# Fitting a minibinder's sheet to a DUF2795 protein

The starting design is an 89-residue minibinder that lays its β-strands against the helices and loops of a DUF2795 domain-containing protein from the Parcubacteria group. All structures and binding effects described here are computed predictions, not laboratory measurements.

Target sequence: MSYTPMANINPGQVQQYLQGLNFPAEKDEIISNATEKGAGEDILGALRRLPDKSYDNTAEVNEEIGKGDTSE

Starting binder: SITVYAFGGGKVKKLSVDELFELSDDFFSKSTLAVIVTAKKKDEKKLKDFAKKLIDFLKKKFKSVDLLAEFIDNGNNVEFFVQVNHLPN

Co-folded model of the target and the binder:
């Protein structure tokens, strides 16, 4: 097991895996899109921990990653 | 209209355009990693005009940064994403 730098995932790392989405997007759509774009387990893990809701834009996705994640 | 999200230090601050330019110096410090500006599709022209001002503002605010910027069309919204890379010197 290795550390995943989840608390340090920044919008630049996430943004490339959010391209191609049409917002509003569901959590599952976001995860599926990131998987297709080759996201690693650190990014996919952060996305799976998102609240299960509809997201209106990429800023909202990045906001929830920063709030709900491992920054503890 | 236009909403600004500034990300850094594990925090996000949601601002209007006017609030952004009135922010004091410390908000846009080396802890700032990204700025995302979002607007509805109908306001795309306003967002593009603002994007130019935002880049100029950030370059004046930060002396040792590299800014990587991108416009994103995400269906109902348009976004201007700026990654702030703080250079070591």

The binder's Y5, F7, V12 and I36 rest on the target helix carrying A59, N62 and E63. Its L33, A34, I72 and F81 cover the target's N10 to Q15 stretch, with F7 also reaching P11. Hydrogen bonds run from binder E70, N74, N77 and E79 to target Q19, F23, D56 and T58, respectively.

Each step edits the best design so far, called the baseline, and only improvements are carried forward.

## The sheet face and the scaffold around it

Step 1 makes Y5I/I72H in the binder, where Y5 touches target A59 and I72 touches target Q15. Predicted affinity following the pair turns out lower. I5 still meets A59, and H72 hydrogen-bonds to target Q19, while binder L33 slips off target N10. A new hydrogen bond does not guarantee a gain, though either edit could be responsible for the loss.

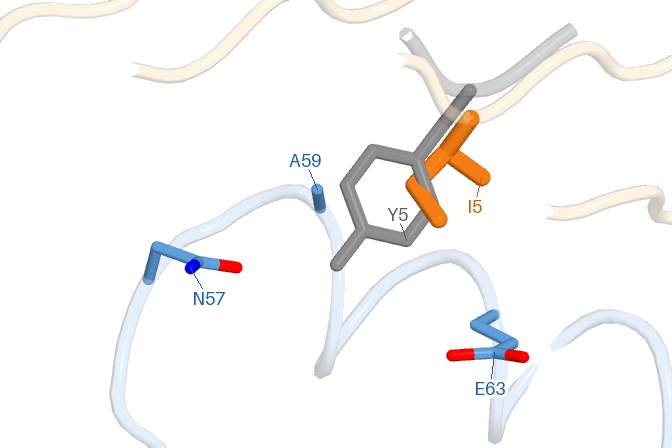
Y5I near target N57, A59 and E63, with the old side chain in gray, the new one in orange and target residues in blue. Only one of the repeated predictions is pictured each time, with dashes for its possible hydrogen bonds; the text counts only contacts that most of the models share.

Step 2, L33E/I36S, replaces side chains resting on target N10 and A59. Modelled affinity afterward stands below that of the baseline. The binder has no reliable placement, so its new contacts are unknown. Making both hydrophobic residues polar plausibly removes useful packing.

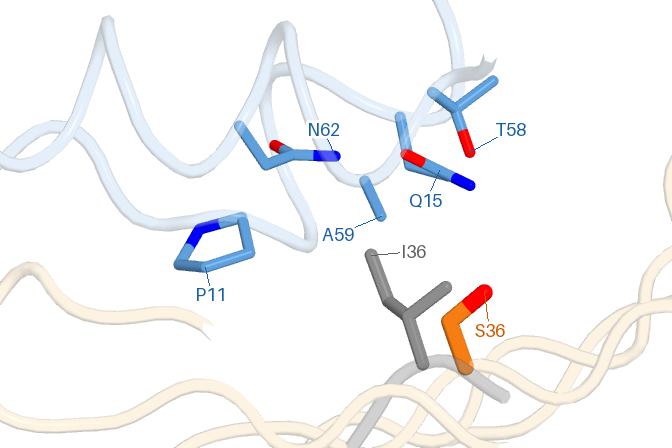
I36S beside target P11, Q15, T58, A59 and N62.

Step 3, L47I/L87F, changes a helix residue and a loop residue, neither in lasting contact with the target. The edits leave predicted binding about unchanged and are not kept. The new side chains also stay off the target, which probably explains the lack of effect.

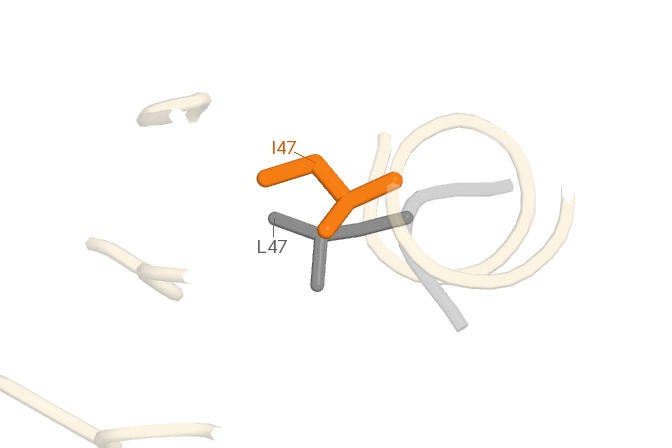
L47I, with no target residue near enough to be drawn.

## The binder's loop and strand near target F23 and T58

Step 4 is N74F. The binder's N74 lies against target F23, and their backbones share a hydrogen bond. The edit leaves the design a roughly equal binder in the prediction, so the baseline stays. F74 keeps those contacts and adds packing on target T58, while binder L33 loses target N10. There appears to be room for a ring here.

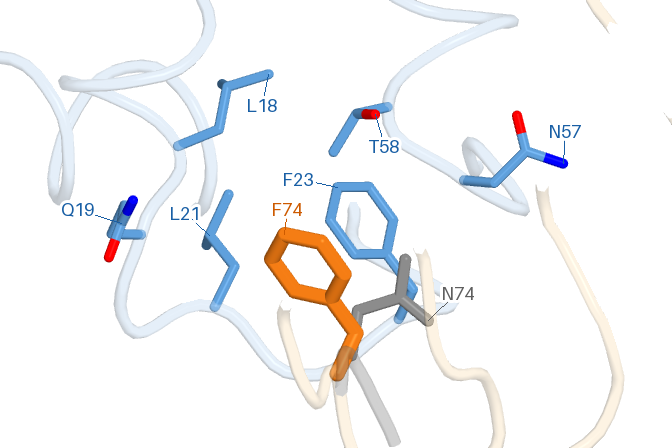
N74F among target L18, Q19, L21, F23, N57 and T58.

Step 5, N74K, replaces the same asparagine beside target F23. The variant's predicted grip loosens sharply. No dependable bound arrangement emerges. Since phenylalanine is tolerated, size is an unlikely cause, and the cost may lie in placing a positive charge against a largely nonpolar patch.

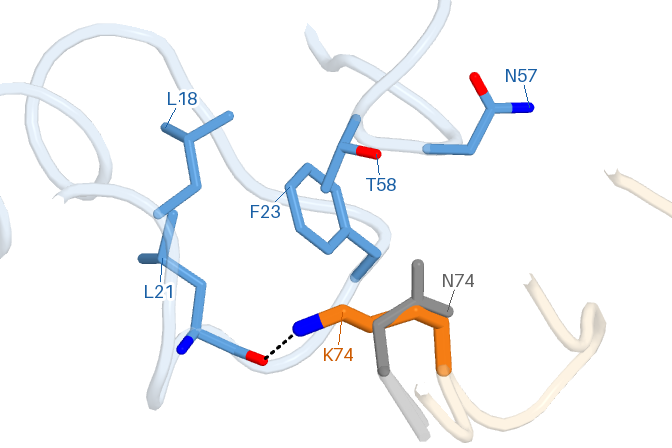
N74K near target L18, L21, F23, N57 and T58.

Step 6 is E79P. The binder's E79 lies against target T58 and hydrogen-bonds to both its backbone and its side chain. Computed affinity following the edit turns out far lower, and the binder's position becomes uncertain. Proline cannot reproduce the carboxylate's hydrogen bonds, and it also tends to disrupt β-strands, so both the interface and the fold may suffer.

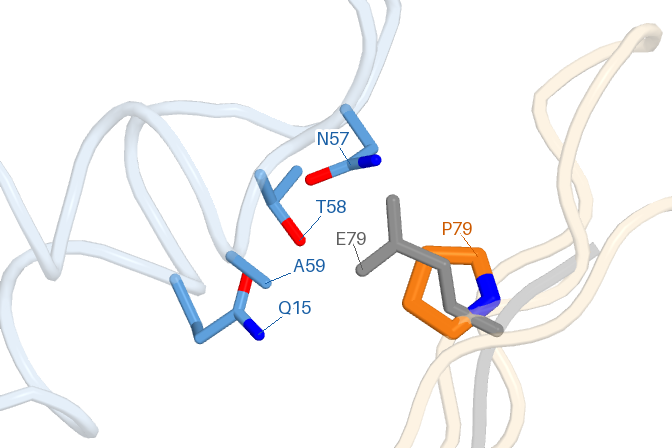
E79P beside target Q15, N57, T58 and A59.

## Across the target's helices

Step 7 makes F7R/L33I. The binder's F7 spans target P11, N62 and E63, and its L33 touches target N10. Expected affinity after these edits stands below the baseline's. The complex is too uncertain to read contacts from. Arginine might seem a natural partner for E63, but it may replace the ring's packing poorly, and the effect of L33I cannot be separated out.

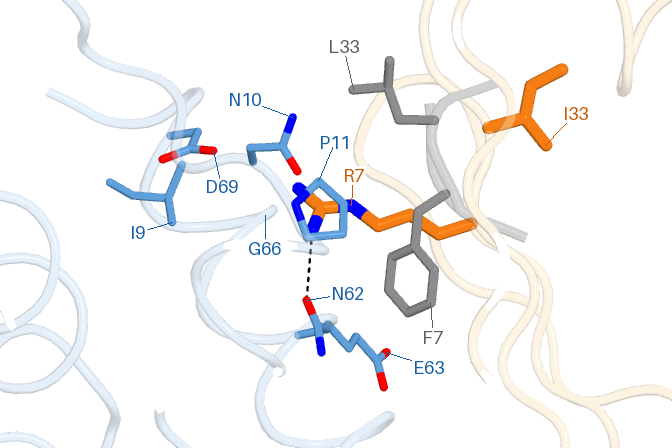
F7R/L33I with target I9, N10, P11, N62, E63, G66 and D69.

Step 8, E70T, shortens the residue that hydrogen-bonds to target Q19. The edit leaves modelled binding essentially unchanged and is not carried forward. T70 makes no consistent contact, and binder L33 comes away from target N10. Both lost interactions therefore look dispensable.

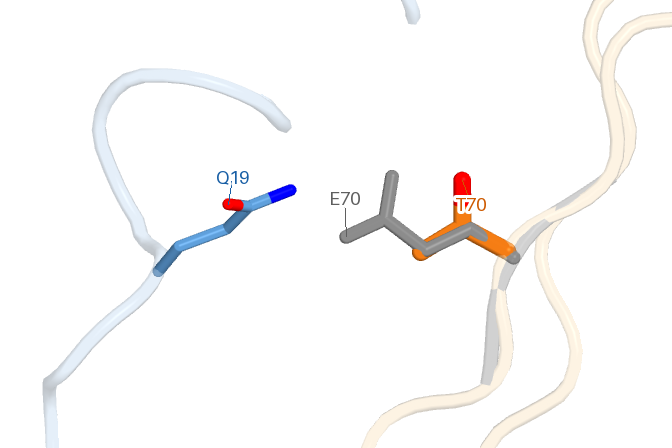
E70T and target Q19.

Step 9, E70A/E79F, replaces the glutamates bonded to target Q19 and T58. The pair leaves the design a much weaker binder by prediction, without a well-defined position on the target. Because position 70 has just tolerated losing its hydrogen bond, suspicion falls on E79F, although alanine at 70 is not tested alone.

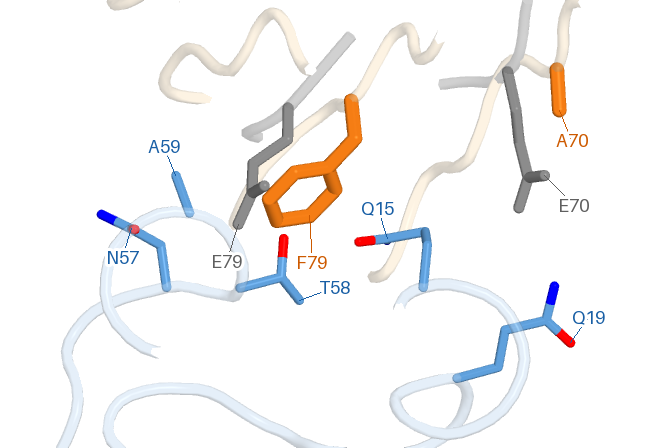
E70A/E79F near target Q15, Q19, N57, T58 and A59.

Step 10, F7Y, adds a hydroxyl to the ring lying on target P11, N62 and E63. The variant's computed grip loosens. Y7 hydrogen-bonds to the backbone of target I9 and touches N10 and P11, but gives up N62 and E63. Binder L33 also loses N10. The likely reading is that satisfying the hydroxyl draws the ring away from more valuable packing.

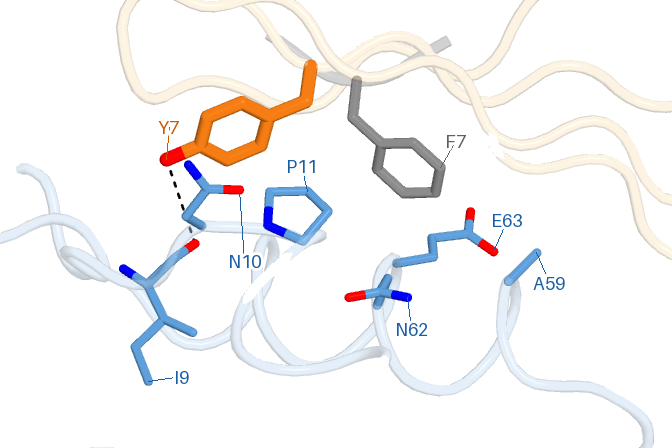
F7Y among target I9, N10, P11, A59, N62 and E63.

Step 11, I36V/I72H, alters the residues touching target A59 and Q15. Predicted affinity turns out lower, and the binder cannot be placed with confidence. Valine may be too short to pack well, or histidine may suit position 72 poorly. Both positions also figure in earlier losing pairs, so the cause stays ambiguous.

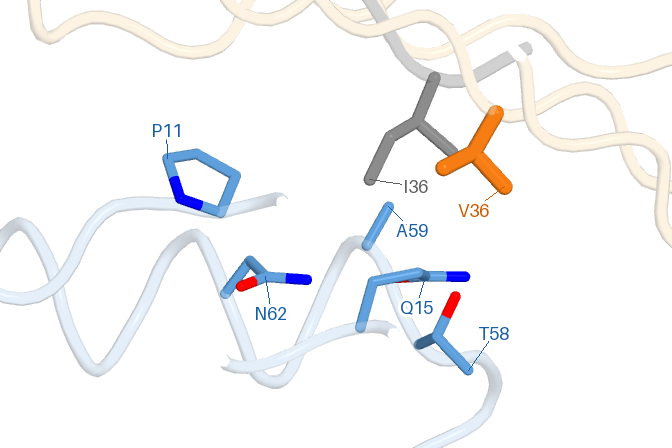
I36V beside target P11, Q15, T58, A59 and N62.

Step 12, V12K, replaces a valine resting on target E63. Modelled affinity after the edit stands below that of the baseline, which is still the starting design. There is no trustworthy structure in which to look for a salt bridge. Valine's compact packing and preference for strands may be worth more than an exposed charge pair.

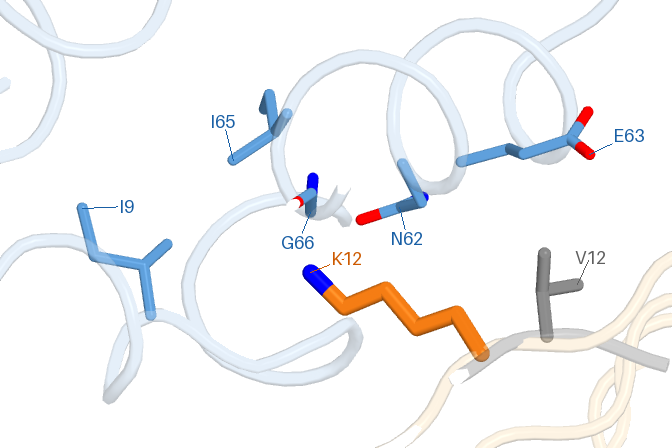
V12K near target I9, N62, E63, I65 and G66.

Step 13, A34F, enlarges an alanine that touches target P11. The edit strengthens predicted binding and joins the baseline. F34 spreads across target N10, P11 and G12, taking over N10 from binder L33 and G12 from binder F81. Farther off, binder N76 gains a hydrogen bond to the backbone of target F23. Proline and glycine offer a shallow surface, which a flat ring probably covers much better than a methyl group.

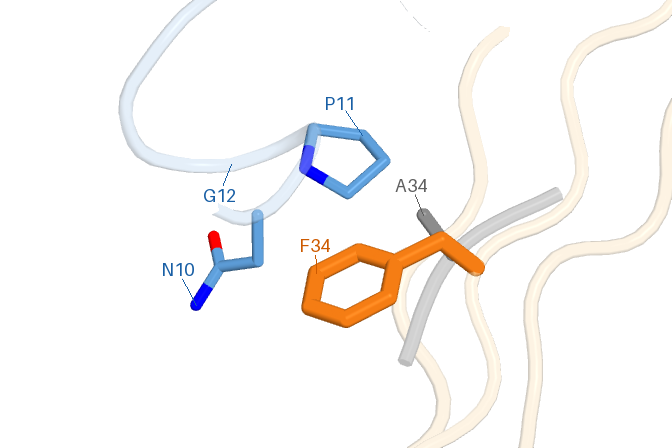
A34F against target N10, P11 and G12.

## Between target Q19 and T58

Step 14 makes T38V/N74Y. In the current baseline, T38 touches target N57, and N74 has its packing and backbone bond with target F23. The pair leaves the design a stronger binder in the prediction, and both edits are kept.

V38 still touches N57. Y74 retains the backbone bond and lies against target L21, F23 and T58. Elsewhere, binder Y5 and F7 leave target E63, F7 reaches target A59, and binder E79 loses a hydrogen bond to A59's backbone. The tyrosine's broader packing may help, but phenylalanine brought no clear gain here, and this step cannot divide the credit between its edits.

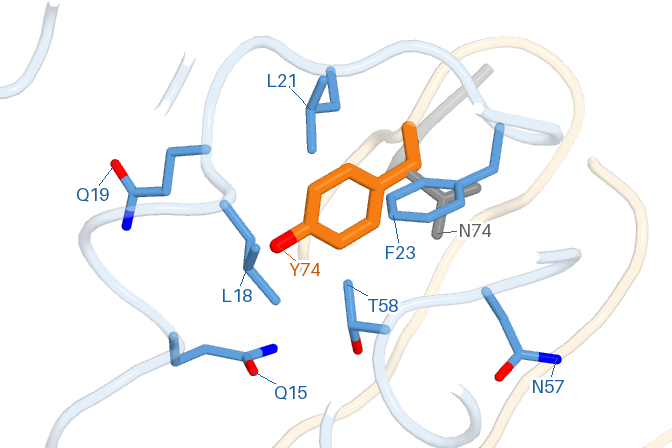
N74Y among target Q15, L18, Q19, L21, F23, N57 and T58.

Step 15, I72S, replaces an isoleucine that now only grazes target Q15. The variant's modelled grip tightens, making it the new baseline. S72 hydrogen-bonds to target Q19, and the binder's Y74 now does too. Histidine also bonded to Q19 in a losing pair, so the advantage may come from serine's small size, which could let Q19 settle against the tyrosine.

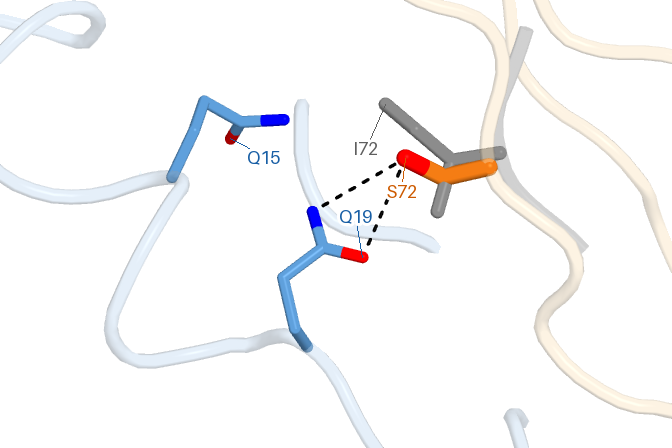
I72S with target Q15 and Q19.

Step 16, Y74N, restores the original asparagine. The tyrosine it replaces contacts target Q19, F23 and T58, with hydrogen bonds to Q19 and the F23 backbone. Computed affinity following the reversal turns out far lower, so Y74 stays. N74 holds only the F23 interactions, while binder S72 loses its bond to Q19 and binder Y5 loses its hold on target N57. This single edit shows the tyrosine's importance in this setting, probably as part of a network around Q19.

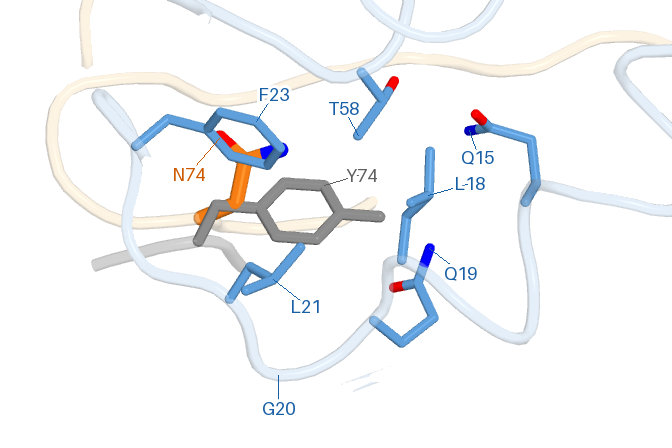
Y74N near target Q15, L18, Q19, G20, L21, F23 and T58.

Step 17, E79L, puts a similarly sized nonpolar residue in place of the glutamate that touches and hydrogen-bonds to target T58. Predicted affinity after the edit stands far below the baseline's. L79 still touches T58 but makes no hydrogen bonds to it. Binder Y5 also parts from target N57, and binder F7 from target A59. Leucine is comfortable in strands, so the missing carboxylate is the simplest explanation, and one that also fits the proline and phenylalanine variants.

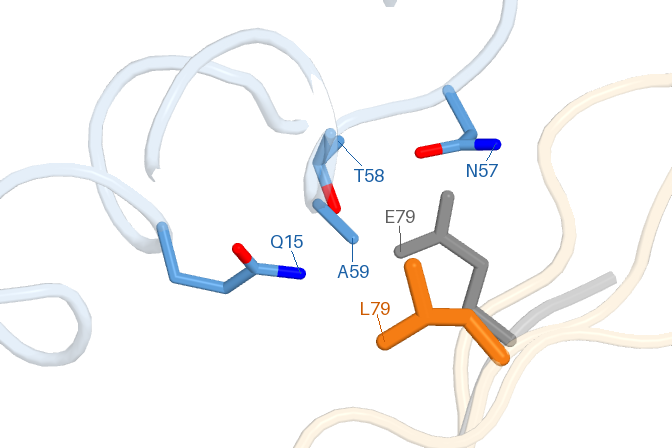
E79L beside target Q15, N57, T58 and A59.

## What this target wants from a binder

The best design carries A34F/T38V/I72S/N74Y. It is predicted to bind far better than the start, with a confidently modelled interface.

Final binder: SITVYAFGGGKVKKLSVDELFELSDDFFSKSTLFVIVVAKKKDEKKLKDFAKKLIDFLKKKFKSVDLLAEFSDYGNNVEFFVQVNHLPN

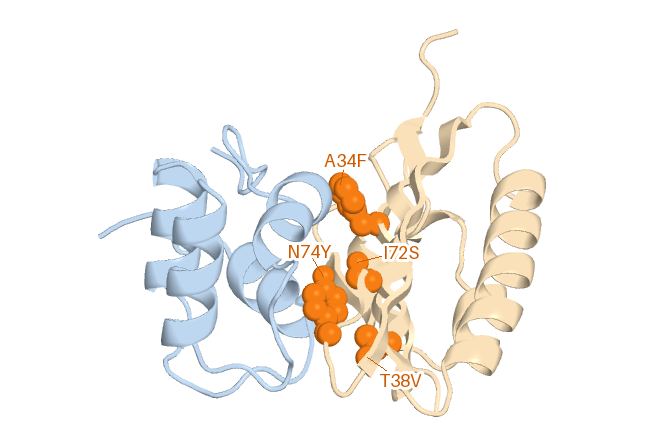
The whole final complex, with the target in pale blue, the binder in pale orange and side chains that differ from the start as orange spheres.

The predictions favor aromatic cover around target P11, supplied by the binder's F7, F34 and unedited F81. At position 34 phenylalanine beats alanine, and at position 7 it beats tyrosine. They also favor specific polar partners: glutamate at binder position 79 for target T58, and a small serine at 72 beside tyrosine at 74 for target Q19, with that tyrosine also lying against target F23.

Hydrophobic residues at binder positions 12 and 36 look worth keeping, as does Y5, although the evidence for 5 and 36 comes only from paired edits. The separate value of V38 is unknown, and positions 47, 70 and 87 appear to tolerate some change.

The predictions disfavor lysine at binder positions 12 and 74, and every tested variant that removes the carboxylate at 79. They also caution against buying a new hydrogen bond at the expense of a well-seated ring.